# Tuning a minibinder against YcaC, one side chain at a time

The target was the bacterial putative hydrolase YcaC.

Target sequence: MTYENFSADNAALLLIDHQVGTMGWAKSMPFEELKRNALMLAKAARILKLPVVLTSSMEEHAQGPLLSELEEILPTEFAGRIKRLGIVNAMDDENFAAAVKATGRKKLIIAGVTNDVCTVYPALSLVRDGFEVQVVADGGASPTAMADDIALRRMDKAGVTLTTTNQLIAELAGSWATPEGGQLVQVLMEAFGD

Starting binder sequence: MDEVEEVIDAIEEAMARAPDAPDNDPNLAFMADALDNFDVMSDKDLLDYLRNLLRYLRHSRPSPRLRRAIRRTRRRYRRRR

The two are predicted to dock like this:
Amino acid sequence: MTYENFSADNAALLLIDHQVGTMGWAKSMPFEELKRNALMLAKAARILKLPVVLTSSMEEHAQGPLLSELEEILPTEFAGRIKRLGIVNAMDDENFAAAVKATGRKKLIIAGVTNDVCTVYPALSLVRDGFEVQVVADGGASPTAMADDIALRRMDKAGVTLTTTNQLIAELAGSWATPEGGQLVQVLMEAFGD
Amino acid sequence: MDEVEEVIDAIEEAMARAPDAPDNDPNLAFMADALDNFDVMSDKDLLDYLRNLLRYLRHSRPSPRLRRAIRRTRRRYRRRR
Repeated sequence: MTYENFSADNAALLLIDHQVGTMGWAKSMPFEELKRNALMLAKAARILKLPVVLTSSMEEHAQGPLLSELEEILPTEFAGRIKRLGIVNAMDDENFAAAVKATGRKKLIIAGVTNDVCTVYPALSLVRDGFEVQVVADGGASPTAMADDIALRRMDKAGVTLTTTNQLIAELAGSWATPEGGQLVQVLMEAFGD
Repeated sequence: MDEVEEVIDAIEEAMARAPDAPDNDPNLAFMADALDNFDVMSDKDLLDYLRNLLRYLRHSRPSPRLRRAIRRTRRRYRRRR
């Protein structure tokens, strides 16, 4: 079996729809835990200078704005975020698809809300299109545990690699002994300390 | 004046100008439920979300559920300050 780690040199991060309203609907995980994980991914990407695409759906409606901390962590990417107007599969939005292509990366890390809608469909599209895809399961959530489980199983069967926030950050770090690795340890310790 | 208090005042004023609709608007129910996450929202996220709600009320009638959620939000916000 051939496996190549995702790294800062070969991967890009897609953060899909971490919006205040949408995250409140995703009850399979407590809001604070989901927020913590999404911000850990954003911080890791900043530390590693990973290409990041942010996107939102219907920001001015009940879904609400992206988490304001995403602007603090990734101000340039936040300013360039793809604001979709209701297209469910983000890869069907031509601006989002173009932003993904513009990263020049074939290894894509996805975290999104909800796993059973806004994450699953672009993940399936990207695998079909020949990308290597990892989905950070705990960087998203769904309205129910069953919806979340079924979405993750569907992605796994389609060839998506399922991972978690801690596991992905360790993979991207490669070594804790580098300056970036030390900063990543701080992200993990601040999130999971004690 | 506190911007969160100002937006809550505007929401209450908008709700006072229209009679309530039945508690069957799914968007109002969604937004009322989202406000239950008050304790984990930053002040900026709360403010931005309340501004979205105010914008929605320009074209929609309020509901008793939303009115209760707004009263709870103001009380919780004042305790947090």

All structures here were modeled, and the effects on binding are computed estimates that have not been tested in the lab.

## Round 1: M31->L

M31, in the binder's second helix, rested against the target's A62. Replacing it with leucine was expected to reduce affinity, so methionine stayed.

The variant could not be placed on the target with confidence, leaving no new contacts to inspect. Both residues are hydrophobic, so shape may have mattered: methionine's flexible, unbranched chain can settle where a forked leucine cannot.

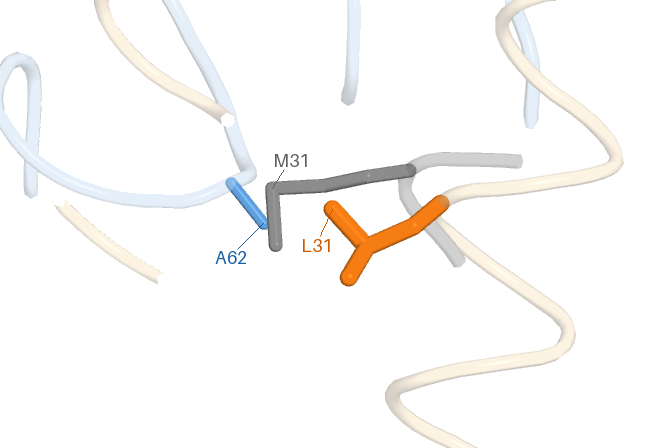
Binder replacement M31->L beside target A62, with the old side chain in gray, the new one in orange and the target in blue. Only one of the repeated predictions is pictured each time, with dashes for its possible hydrogen bonds; the text follows the consensus of the predictions, so the two can differ.

## Round 2: A34->V

Farther along the same helix, the binder's A34 only grazed the target's G21. Valine here was expected to enhance affinity, and the variant became the best design so far.

V34 sat against target G21. Glycine has no side chain, and valine's extra methyl groups probably filled space beside it. Elsewhere, binder M41 met target F31, binder K44 formed a salt bridge with target E72, and binder N52 reached target P65. Hydrogen bonds from binder D45 to target S68 and from binder N52 to the target's E59 backbone disappeared, so the benefit may have involved a wider resettling.

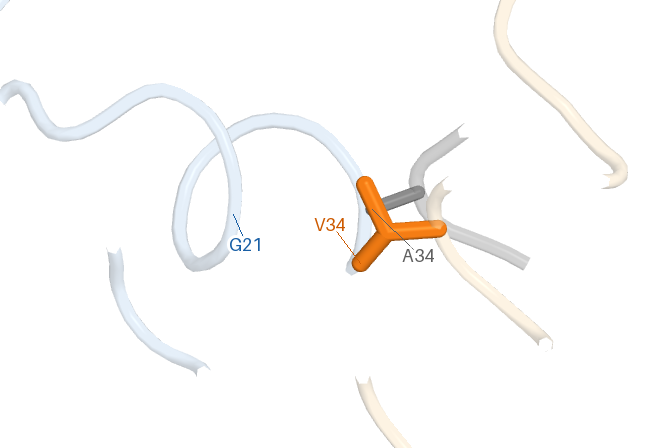
Binder replacement A34->V next to target G21.

## Round 3: N52->W

N52, in the binder's third helix, hydrogen-bonded to the backbone of target H61 and touched target P65. With tryptophan in its place, expected affinity fell far below that of the best design so far, and the replacement was dropped.

No reliable bound arrangement emerged. A bulky indole may have been hard to fit against this target loop, and was unlikely to reproduce the small amide's hydrogen bond.

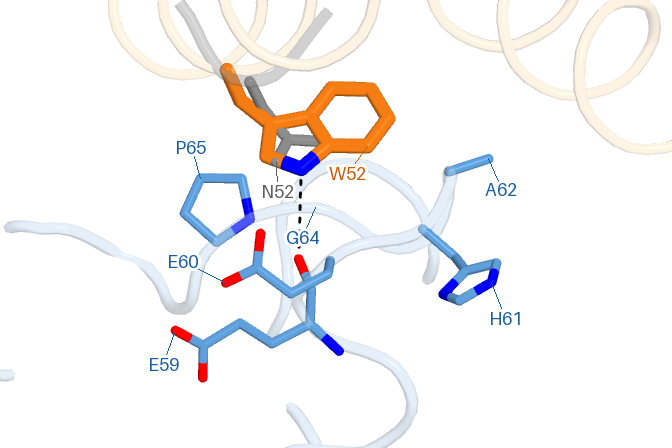
Binder replacement N52->W with target E59, E60, H61, A62, G64 and P65.

## Round 4: R55->Y

The binder's R55, also in the third helix, had no lasting contact with the target. A tyrosine replacement was expected to reduce affinity and was not kept.

Y55 did reach the target, lying against E60, so the contacts alone did not explain the loss. One possibility is that arginine's positive charge had been useful at a distance from this acidic loop.

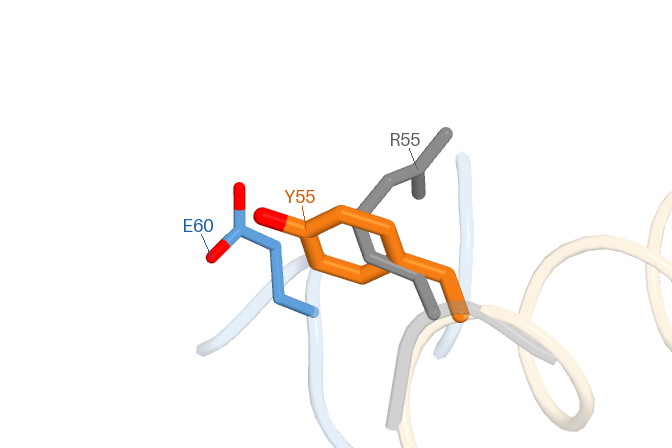
Binder replacement R55->Y near target E60.

## Round 5: D45->E

In the best design so far, third-helix residue D45 touched target V20 and formed a salt bridge with target K35, while sitting near the like charge of target E69. Lengthening it to glutamate lowered the expected affinity, and aspartate remained.

E45 preserved all of those relationships and added packing against the target's F31 and K35. The contacts offered no clear cause, though the longer chain may have cost more to hold still without escaping the repulsion.

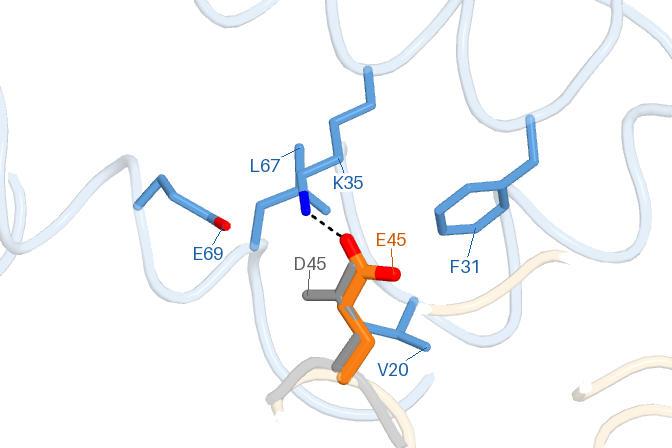
Binder replacement D45->E among target V20, F31, K35, L67 and E69.

## Round 6: D45->L

The same binder aspartate, lying against target V20 and between the opposite charges of target K35 and E69, was next changed to leucine. This was expected to reduce affinity sharply, and the design stayed as it was.

The modeled complex was too uncertain to read. Leucine cannot form a salt bridge, and this version of the binder may have depended on that link to hold its position.

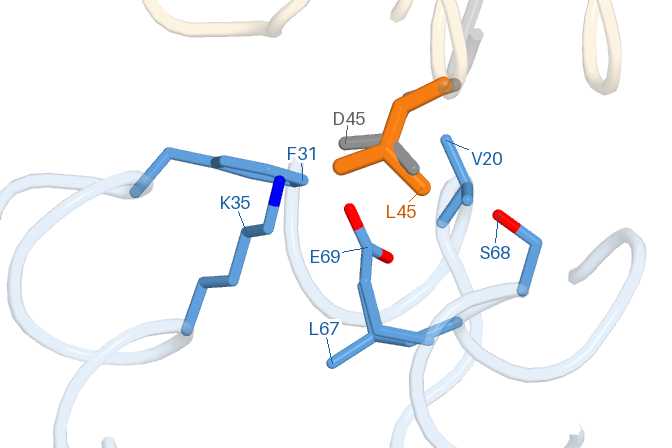
Binder replacement D45->L with target V20, F31, K35, L67, S68 and E69.

## Round 7: Y49->W

From the third helix, binder Y49 contacted the target's V20, G21, A62 and G64 and hydrogen-bonded to the A62 backbone. A large reduction in affinity was expected when tryptophan replaced it, so tyrosine was retained.

The binder no longer had a well-defined place on the target. Tyrosine had spanned a target helix and loop, and a wider ring system without the hydroxyl probably could not match that combination of fit and hydrogen bonding.

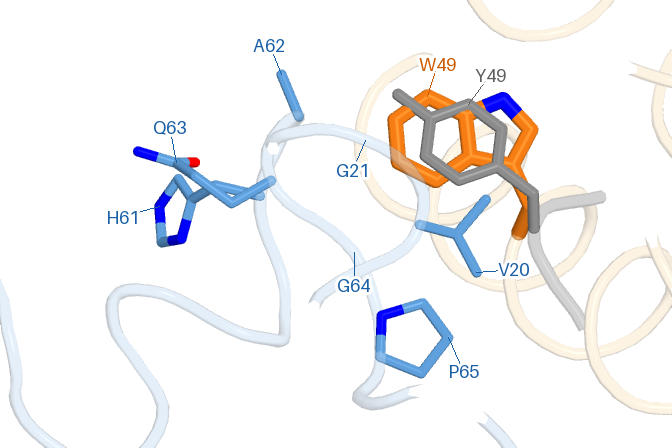
Binder replacement Y49->W with target V20, G21 and the loop from H61 to P65.

## Round 8: K44->Y

K44, early in the binder's third helix, formed a salt bridge with target E72. Exchanging it for tyrosine was expected to reduce affinity, and lysine stayed.

Y44 leaned on target S68 and hydrogen-bonded to it, but the charge pair was gone. A positive side chain may simply have suited the neighborhood of target E69 and E72 better than a neutral ring.

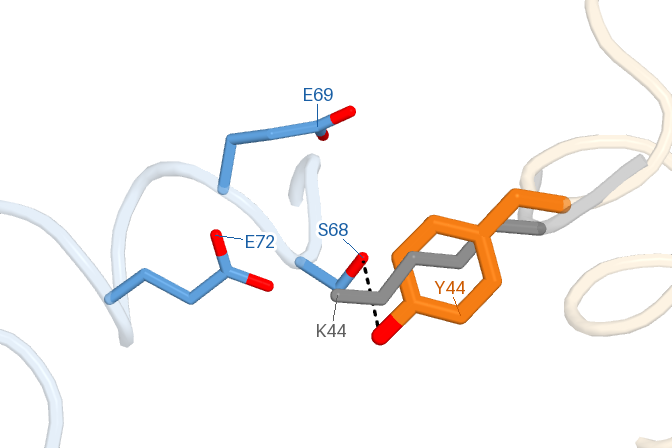
Binder replacement K44->Y near target S68, E69 and E72.

## Round 9: V40->Y

V40, in the loop between the binder's second and third helices, touched target F31. Tyrosine at this position was expected to enhance affinity, and it joined V34 in the best design so far.

Y40 kept the contact with target F31, added target G24 and hydrogen-bonded to the backbone of target V20. Its ring likely covered surface that valine could not reach while offering a polar group to the main chain. Binder V34 shifted from target G21 to W25. Binder M41 lost target F31, and binder K44 lost its salt bridge to target E72, suggesting that this bridge was dispensable here.

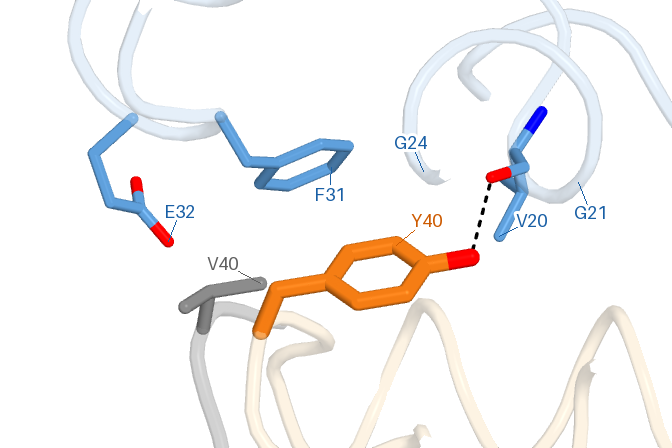
Binder replacement V40->Y with target V20, G21, G24, F31 and E32.

## Round 10: V34->M

The binder's V34 now rested on target W25. Putting methionine in this second-helix position reduced the expected affinity, so valine was carried forward.

M34 traded target W25 for V20, G21 and F31, and binder N52 regained its hydrogen bond to the target's E59 backbone. Since valine had also outperformed alanine, the site seemed to prefer a compact hydrophobic group of intermediate size.

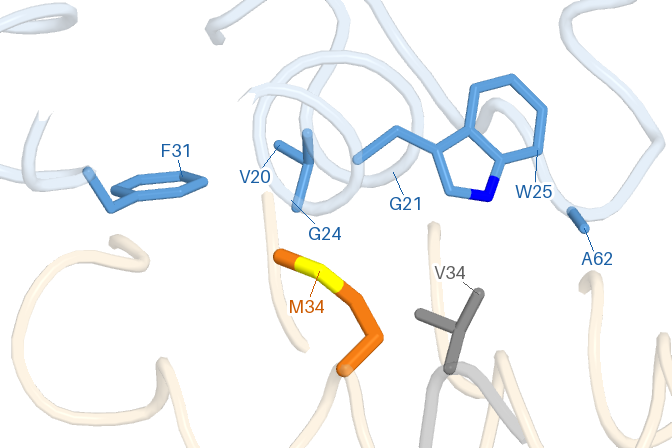
Binder replacement V34->M with target V20, G21, G24, W25, F31 and A62.

## Round 11: D48->E

D48, in the binder's third helix, hydrogen-bonded to target S68. Glutamate was expected to leave affinity about the same, and the best design so far kept aspartate.

E48 lost the hydrogen bond and only brushed target P65 and S68, while binder K44 recovered its salt bridge with target E72. The loss and gain may have roughly canceled.

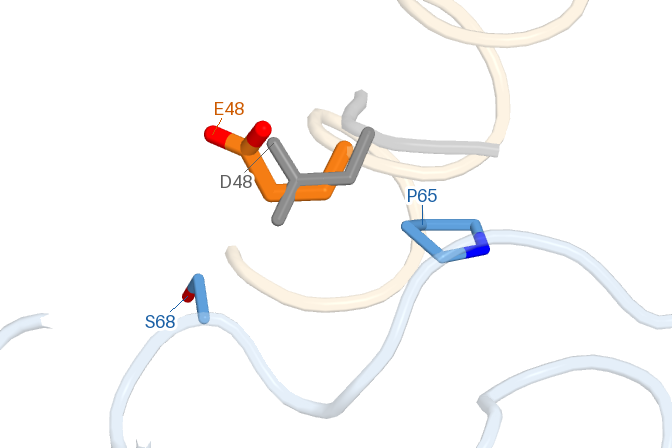
Binder replacement D48->E beside target P65 and S68.

## Round 12: F30->Q

In the starting binder, second-helix residue F30 had contacted target G21, W25 and A62, but by now it only skimmed A62. Replacing it with glutamine was expected to enhance affinity, and Q30 entered the best design so far.

Q30 settled against target A62, with no contact changes elsewhere. The phenyl ring had probably been contributing little, and a flexible polar side chain may have better suited a partly exposed position.

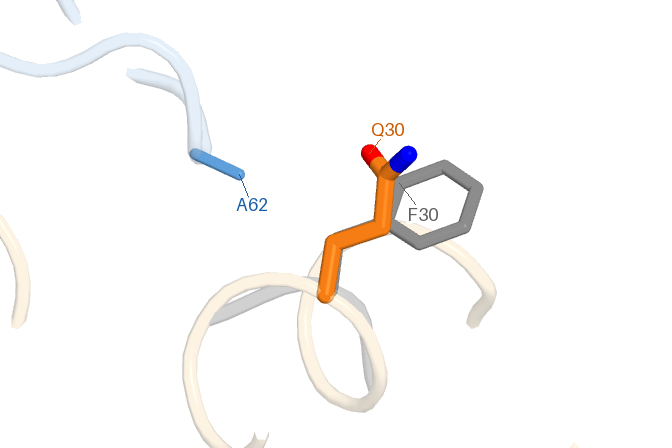
Binder replacement F30->Q next to target A62.

## Round 13: D45->L

With Y40 and Q30 now in the binder, leucine was tried again in place of D45, which still touched target V20, paired with target K35 and lay near target E69. This time, essentially no change in affinity was expected. Aspartate was kept.

L45 nestled against the target's V20, F31 and L67. Hydrophobic packing and relief from charge repulsion plausibly offset the missing salt bridge. The contrast with round 6 suggested that the intervening replacements had made the interface more tolerant, although their separate roles in this were not tested.

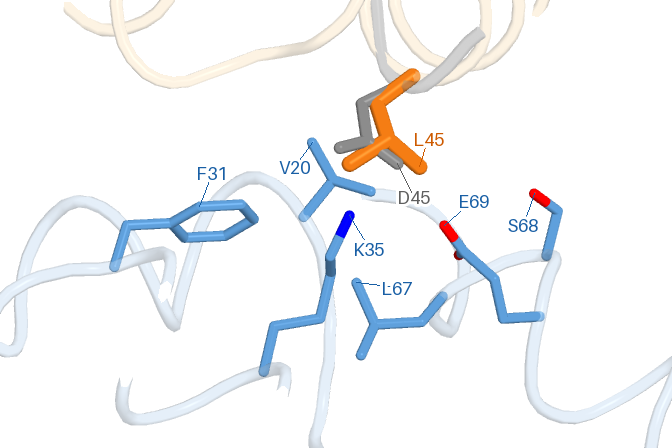
Binder replacement D45->L among target V20, F31, K35, L67, S68 and E69.

## Round 14: M41->V

The binder's loop residue M41 lay against target V20. Shortening it to valine was expected to reduce affinity, so methionine remained.

V41 contacted target F31 instead. Its neighbor Y40 lost both target G24 and the hydrogen bond to target V20, and binder D48 let go of target S68. Binder N27, M31 and V34 gained contacts with target A62, H61 and G21, respectively, but these apparently did not compensate. Methionine may have helped hold the loop where Y40 fitted best.

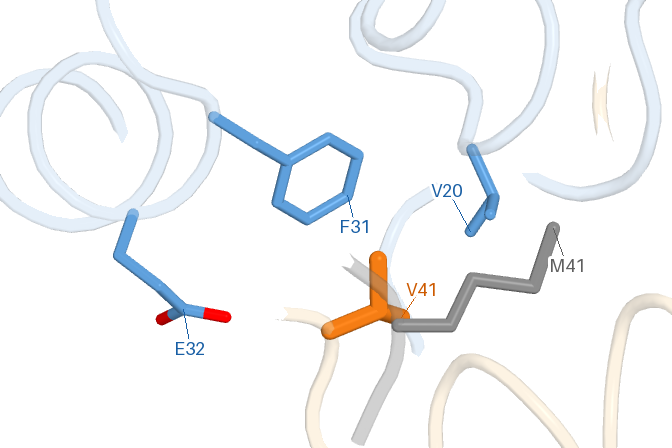
Binder replacement M41->V with target V20, F31 and E32.

## Round 15: N52->F

At this stage, binder N52 touched target E60 and P65 and still hydrogen-bonded to the target's H61 backbone. Expected affinity declined with phenylalanine, and the replacement was set aside.

F52 spread across target E60, H61, G64 and P65 but could not make the hydrogen bond. Binder Q30 lost target A62, while binder Y40's hydrogen bond and binder D45's packing with target V20 both vanished. Binder V34 regained target G21, binder K44 paired with target E69, and binder D45 approached the like charge of target E32. Together with the tryptophan result, this suggested that a large ring here disturbed a fit that the small polar residue supported.

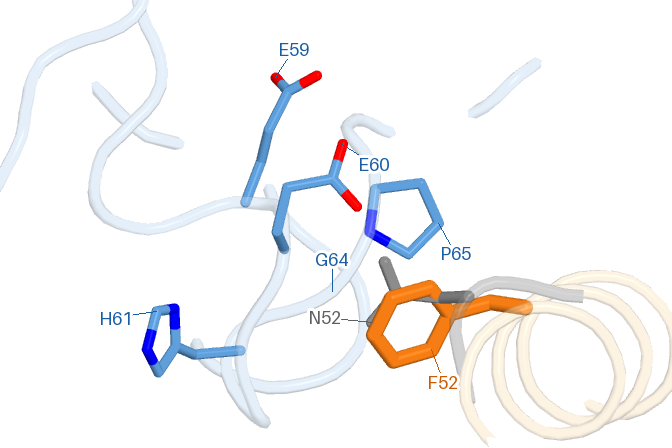
Binder replacement N52->F with target E59, E60, H61, G64 and P65.

## Round 16: Y49->S

Binder Y49 contacted target V20, A62 and G64 and retained its hydrogen bond to the A62 backbone. Serine in its place was expected to reduce affinity greatly, and tyrosine stayed.

S49 made only glancing contact with target V20 and P65. Binder V34 lost target W25, and binder Y40 lost target G24 and its hydrogen bond to target V20. New contacts arose from binder M31, N37 and Y40 to target H61, F31 and E32, respectively. Serine kept a hydroxyl but presumably lacked the reach and bulk to use it as tyrosine had.

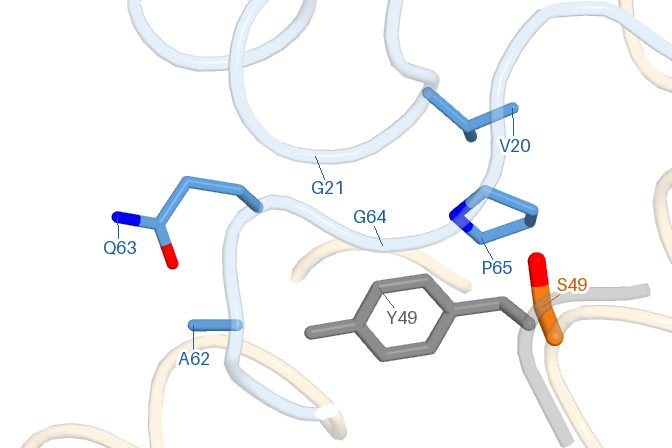
Binder replacement Y49->S with target V20, G21, A62, Q63, G64 and P65.

## The best design and what YcaC wants from a binder

The best design overall came from round 12 and combined A34->V, V40->Y and F30->Q. Its interface was modeled with confidence, and its expected affinity was far higher than that of the starting binder.

Final binder sequence: MDEVEEVIDAIEEAMARAPDAPDNDPNLAQMADVLDNFDYMSDKDLLDYLRNLLRYLRHSRPSPRLRRAIRRTRRRYRRRR

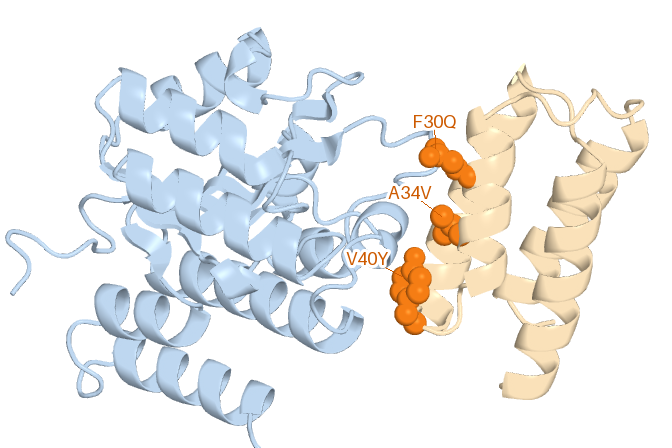
The whole final complex, with the target in pale blue, the binder in pale orange and side chains that differ from the start as orange spheres.

The predictions favored side chains that combined close packing with hydrogen bonds to the target's backbone. Binder Y49 did this at target A62, binder Y40 beside target V20, G24 and F31, and binder N52 along the target loop around H61. Position 49 strongly preferred tyrosine to either a larger or a smaller residue, and position 52 preferred its small amide to aromatic rings.

Around those anchors, the models favored a compact valine at binder position 34, flexible methionines at 31 and 41, and glutamine over phenylalanine at 30. Aspartate suited position 45, where leucine matched it only in the later design, and position 48 accepted either acidic residue.

The predictions argued against branched replacements for those methionines, against lengthening binder V34 or D45, and against trading the positive charges of binder K44 and R55 for tyrosine near acidic parts of the target. Touching more of YcaC was often not enough: the favored side chains fitted their own sites while leaving the anchors in place.